The surface that this nanobody covers on mouse alpha-tocopherol transfer protein-like (Ttpal) is built from helices, strands and the loops between them. It is rich in lysine and arginine, with a few acidic, neutral polar and hydrophobic side chains among them. All the structures and binding outcomes here come from computation, and none has been measured.

The target sequence is: MSEESDSLRTSPSVASLSENELPLPPPDPPGYVCSLTEDLVTKAREELQEKPEWRLRDVQALRDMVRKEYPYLSTSLDDAFLLRFLRARKFDYDRALQLLVNYHGCRRSWPEVFSNLRPSALKDVLNSGFLTVLPHTDPRGCHVLCIRPDRWIPSNYPITENIRAVYLTLEKLIQSEETQVNGIVILADYKGVSLSKASHFGPFIAKKVIGILQDGFPIRIKAVHIVNEPRIFKGIFAIIKPFLKEKIANRFFLHGSDLNSLHTNLPRNILPKEYGGTAGELDTASWNAVLLASEEDFVKEFCQPMPACDNLLGQPLLPEGLISDAQCDDSMRAMKSQLYSCY

The starting nanobody, numbered sequentially along its chain, is: QVQLQESGGGLVQPGGSLRLSCAASGFTFSSYEMSWVRQAPGEGREWVSSISSSGSTIYYADSVKGRFTIARDNVKNTLYLLMDSLKSDDTAVYYCARGLDEEDYYGMDVWGQGTQVTVSS

At the start, the binder's acidic CDR3 residues D101, E103 and D104 form salt bridges with a basic patch made of target K90, R220, K222, K247 and R251. Binder E33, S50, Y59 and Y106 gather around target R140, while the framework leans on target P139 and T264.

The first design makes the CDR3 changes D104->Y, Y106->W and G107->L, and it scores far below the start. Binder D104 had paired with target R220, K222 and R251, Y106 had rested against target R140, C142 and K222, and G107 had only grazed the surface. The altered binder cannot be placed reliably, so there are no new contacts to read. The loop may not tolerate this much added bulk, and the start remains the best design so far.

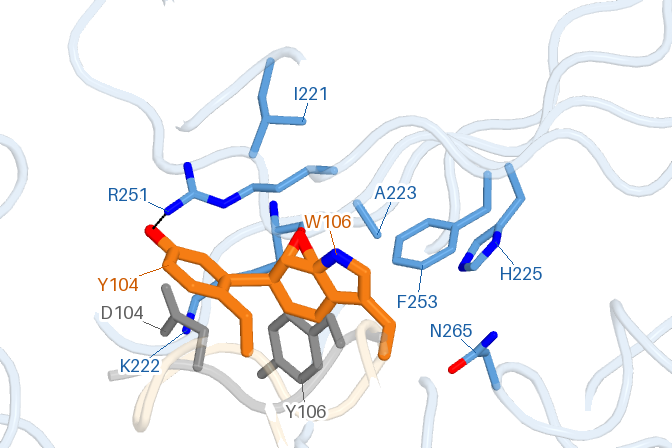
Y106->W and D104->Y near target K222, R251 and F253, with old side chains in gray, new ones in orange and target residues in blue. Here and below, any dashes link polar atoms that lie close in one sampled model; only those that persist from model to model count as bonds in the text.

With L100->Y, D104->S and Y105->W, the predicted effect is negative. Binder position 100 leaves target F253 for R140 and K222, and S104 trades the aspartate's salt bridges for a backbone hydrogen bond to target R251. Where binder Y105 had no stable partner, the tryptophan spreads over target residues including K222, I248, R251 and F253. That looks attractive, and the contacts alone do not explain the decline.

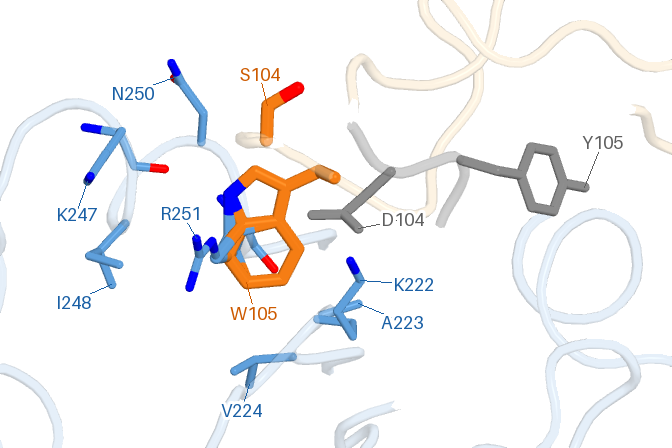
Y105->W and D104->S near target K222, I248 and R251, with the earlier binder superposed on the new pose.

Again from the start, R98->K, L100->Y and D104->S give a design that scores above it. Binder Y100 keeps the leucine's contact with target F253 and extends to N250. S104 hydrogen bonds to target E47 and, through the backbone, to K222, so it plausibly relieves the repulsion between the old aspartate and E47. Binder position 98 has no lasting target contact either way, and Y106 gains target N265 and L266. The credit cannot be divided, and all three changes carry forward.

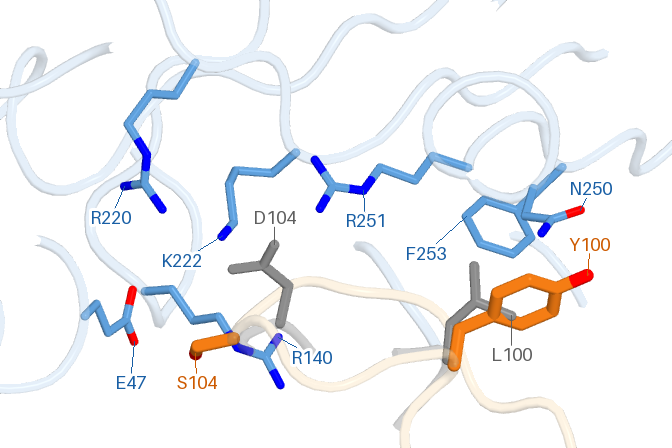
D104->S and L100->Y with target E47, K222, N250 and F253.

Combining K98->R, E102->T and S104->T has a strongly negative predicted effect, and no dependable complex emerges. Threonine at binder position 102 removes the charge that paired with target K247. At 104 it keeps a hydroxyl but adds a branch beside the backbone, where serine had bonded to target E47 and K222. Either could unsettle the loop.

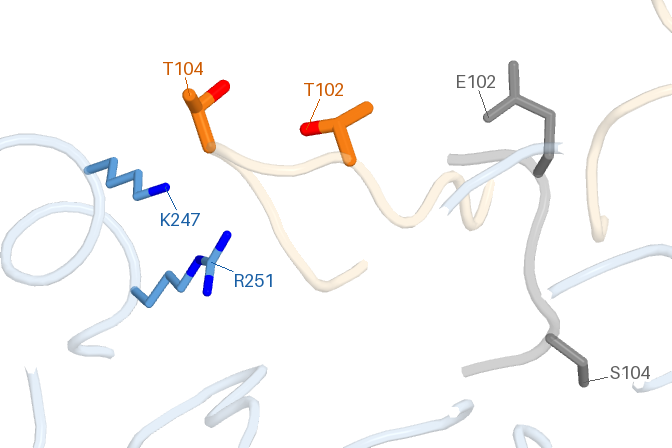
S104->T and E102->T near target K247 and R251, with the earlier binder overlaid on the new pose.

A design with K98->R and E103->D scores below the best design so far. Binder E103 had bridged target K90 and R251, whereas the shorter aspartate holds only K90. The salt bridge from binder D101 to target R251 also goes, as does the hydrogen bond from binder Y106 to target D138. With position 98 still lacking a stable partner, this suggests that reach matters at 103 as well as charge.

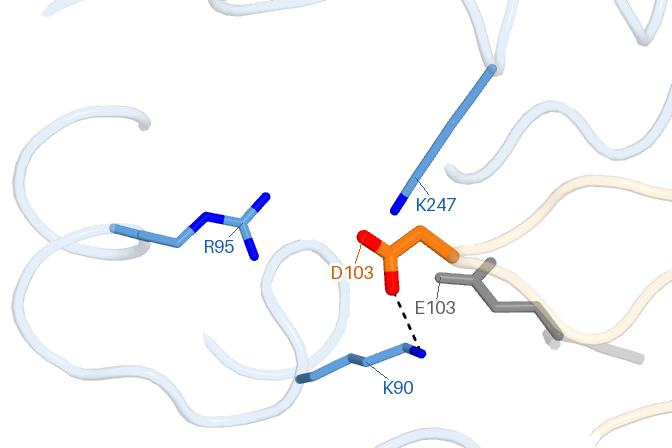
E103->D beside target K90, R95 and K247, with the earlier binder superposed on the new pose.

For S35->N, S50->Y and K98->R, the predicted effect is negative. Binder N35 gains a hydrogen bond to target R140, but Y50 loses the one that serine made and merely brushes the arginine. The salt bridges from binder E33 to target R140 and from binder D101 to target R251 disappear too. A large ring at 50 may fit poorly among the side chains already surrounding that arginine.

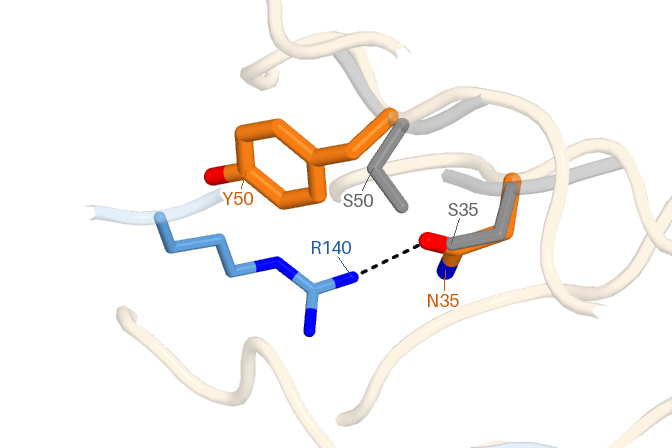
S35->N and S50->Y around target R140.

The single change Y59->W in CDR2 scores below the best design so far. Both rings lie against target R140, but tryptophan lacks the tyrosine's hydrogen bond to target K43. Binder Y105 picks up K43 instead, while Y106 loses target L266 and G107 its backbone bond to target N265. Because the change stands alone, the preference for tyrosine is clear, probably because it offers a ring and a well-placed hydroxyl together.

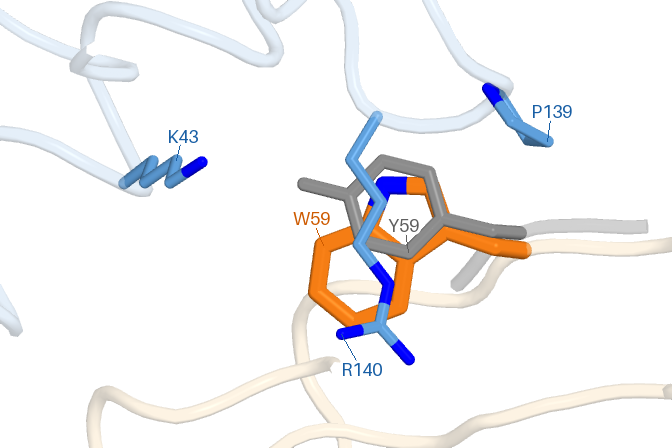
Y59->W with target K43, P139 and R140.

Pairing K98->R with G99->V gives a strongly negative predicted effect. Neither binder position had a persistent target contact, and the new design finds no trustworthy placement, so contacts offer no explanation. Glycine may permit a backbone shape at the base of CDR3 that branched valine resists.

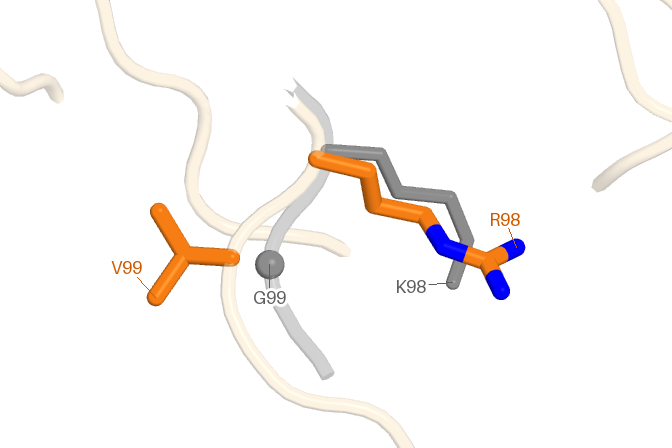
K98->R and G99->V, with the earlier binder overlaid on the new pose and no target residue near enough to draw.

With E33->S and K98->R, the design scores slightly above the best design so far. Binder S33 gives up the glutamate's salt bridge to target R140, and S50 loses its hydrogen bond there. In exchange, binder W47 settles against R140 and Y105 hydrogen bonds to target E47, while R98 has no regular partner. The salt bridge therefore seems dispensable. Both changes are kept, returning position 98 to its original arginine.

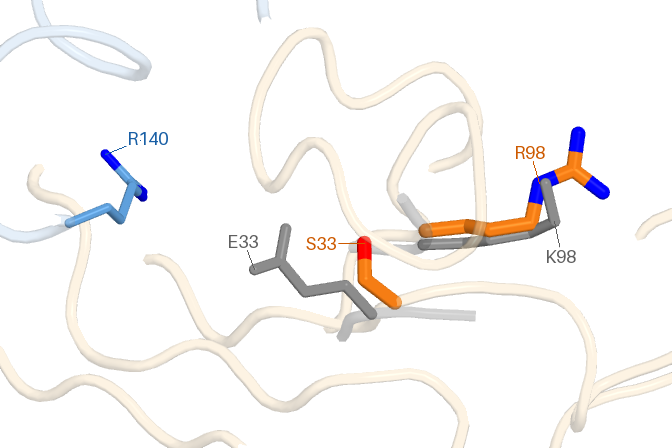
E33->S and K98->R with target R140.

The predicted effect of S33->E with S104->G is strongly negative, leaving the binder's position uncertain. Binder S33 had no stable contact, and S104 by now only skims target K222 and R251, so lost contacts explain little. Glutamate at 33 was compatible with earlier complexes, which points suspicion at the glycine and the flexibility it may add to CDR3.

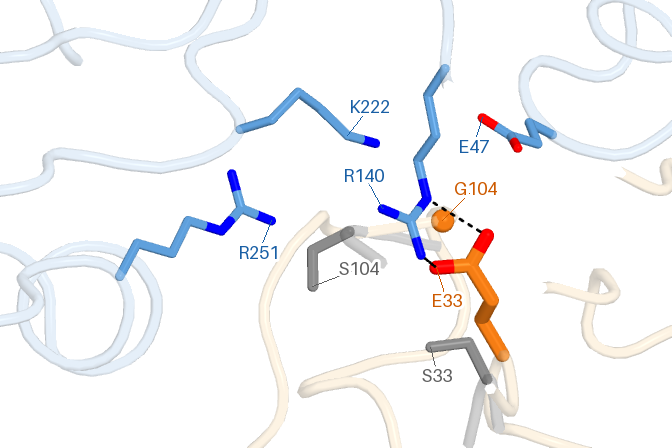
S104->G and S33->E near target E47, R140, K222 and R251.

Made together, S33->E and S104->T score below the best design so far. Binder E33 and S50 regain their bonds to target R140, and W47 loses its contact with it. T104 touches target K222 and R251 as lightly as serine did, while binder E103 moves away from target E47. These shifts give no obvious cause, though threonine's branch could bias the loop's shape.

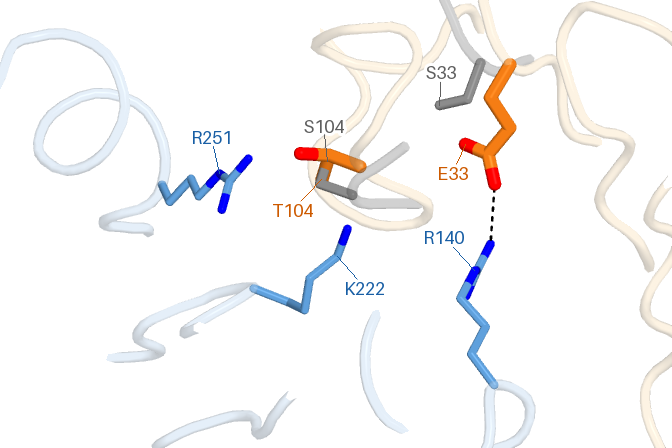
S104->T and S33->E near target R140, K222 and R251.

When the changes are S56->Q and S104->E, the predicted effect is negative. Binder position 56 exchanges a hydrogen bond to target E46 for one to target S7. E104 forms a salt bridge with target R251, but its neighbour E103 loses the one to target K222, and binder G107 loses its backbone bond to target N265. Another acid may simply rearrange the pairing across the basic patch without improving it.

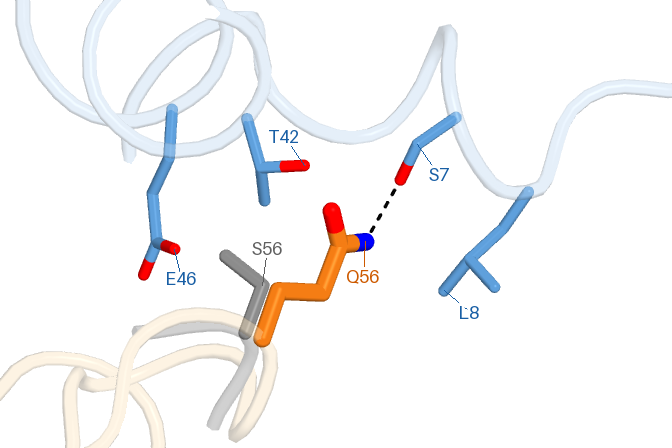
S56->Q with target S7, L8, T42 and E46.

A design carrying S33->E and E102->S scores about level with the best design so far, and is not carried forward. Binder E33 recovers the salt bridge to target R140, while S102 gives up the one to target K90. The two could offset each other, or each could matter little.

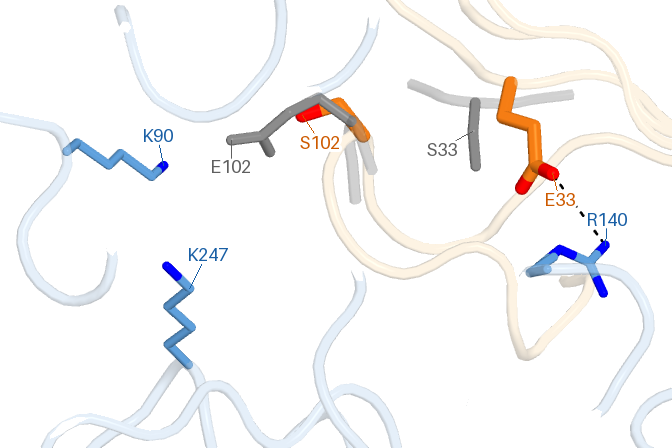
E102->S and S33->E with target K90, R140 and K247.

The framework change A61->V and the CDR3 change M108->Y together have a strongly positive predicted effect, and both are kept. Binder M108 had rested on target T264, whereas the tyrosine lies against N265 and hydrogen bonds to it. Binder R45 and W47 gain backbone hydrogen bonds with target T264, and W47 also meets N265, although binder G107 and W111 lose their contacts with this pair. V61, like the alanine, makes no steady contact. A polar ring that helps seat the framework on this helix is the likelier explanation, but an indirect contribution from valine cannot be excluded.

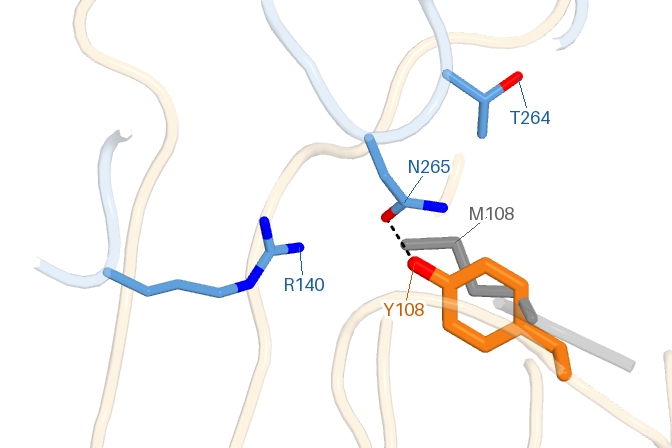
M108->Y beside target R140, T264 and N265.

Adding S31->R and R98->K yields a design that scores below the best design so far. Neither binder position engages the target consistently, before or after. Yet binder Y100 loses target N250 and F253, and E102 loses its salt bridge to target K247, so the cost appears indirect, perhaps through a shift of CDR3.

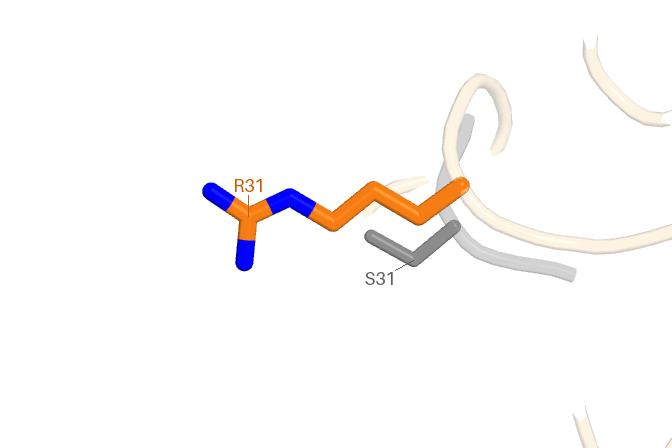
S31->R, with no target residue close enough to draw.

The best design overall thus carries E33->S, A61->V, L100->Y, D104->S and M108->Y. It scores far above the start, and its interface is predicted with confidence.

Its sequence is: QVQLQESGGGLVQPGGSLRLSCAASGFTFSSYSMSWVRQAPGEGREWVSSISSSGSTIYYVDSVKGRFTIARDNVKNTLYLLMDSLKSDDTAVYYCARGYDEESYYGYDVWGQGTQVTVSS

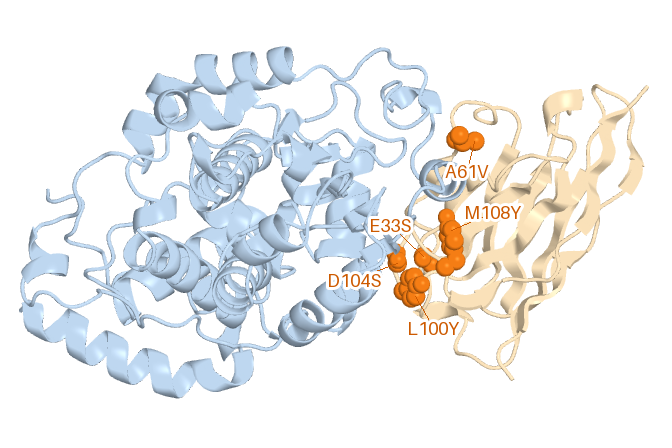
The whole final complex, with the target in pale blue, the binder in pale orange and side chains that differ from the start as orange spheres.

Against this target, the predictions favor a CDR3 that combines acids with tyrosines. Binder D101, E102 and E103 meet the basic patch, with the longer glutamate apparently preferred at 103 and the acid at 102 more negotiable. Binder Y100 covers target N250 and F253, Y106 lies across the strands and hydrogen bonds to target D138, and Y108 engages target N265 while framework R45 and W47 hold target T264. Around target R140, the predictions favor aromatic neighbours such as binder W47 and Y59, with no need for a salt bridge from position 33.

At binder position 104, near both acidic and basic target residues, every improved design has serine. The predictions disfavor tryptophan at 59. With less certainty, since these changes came in combinations, they also argue against replacing that serine, shortening E103, or adding bulk at binder positions 50, 99 and 105 to 107.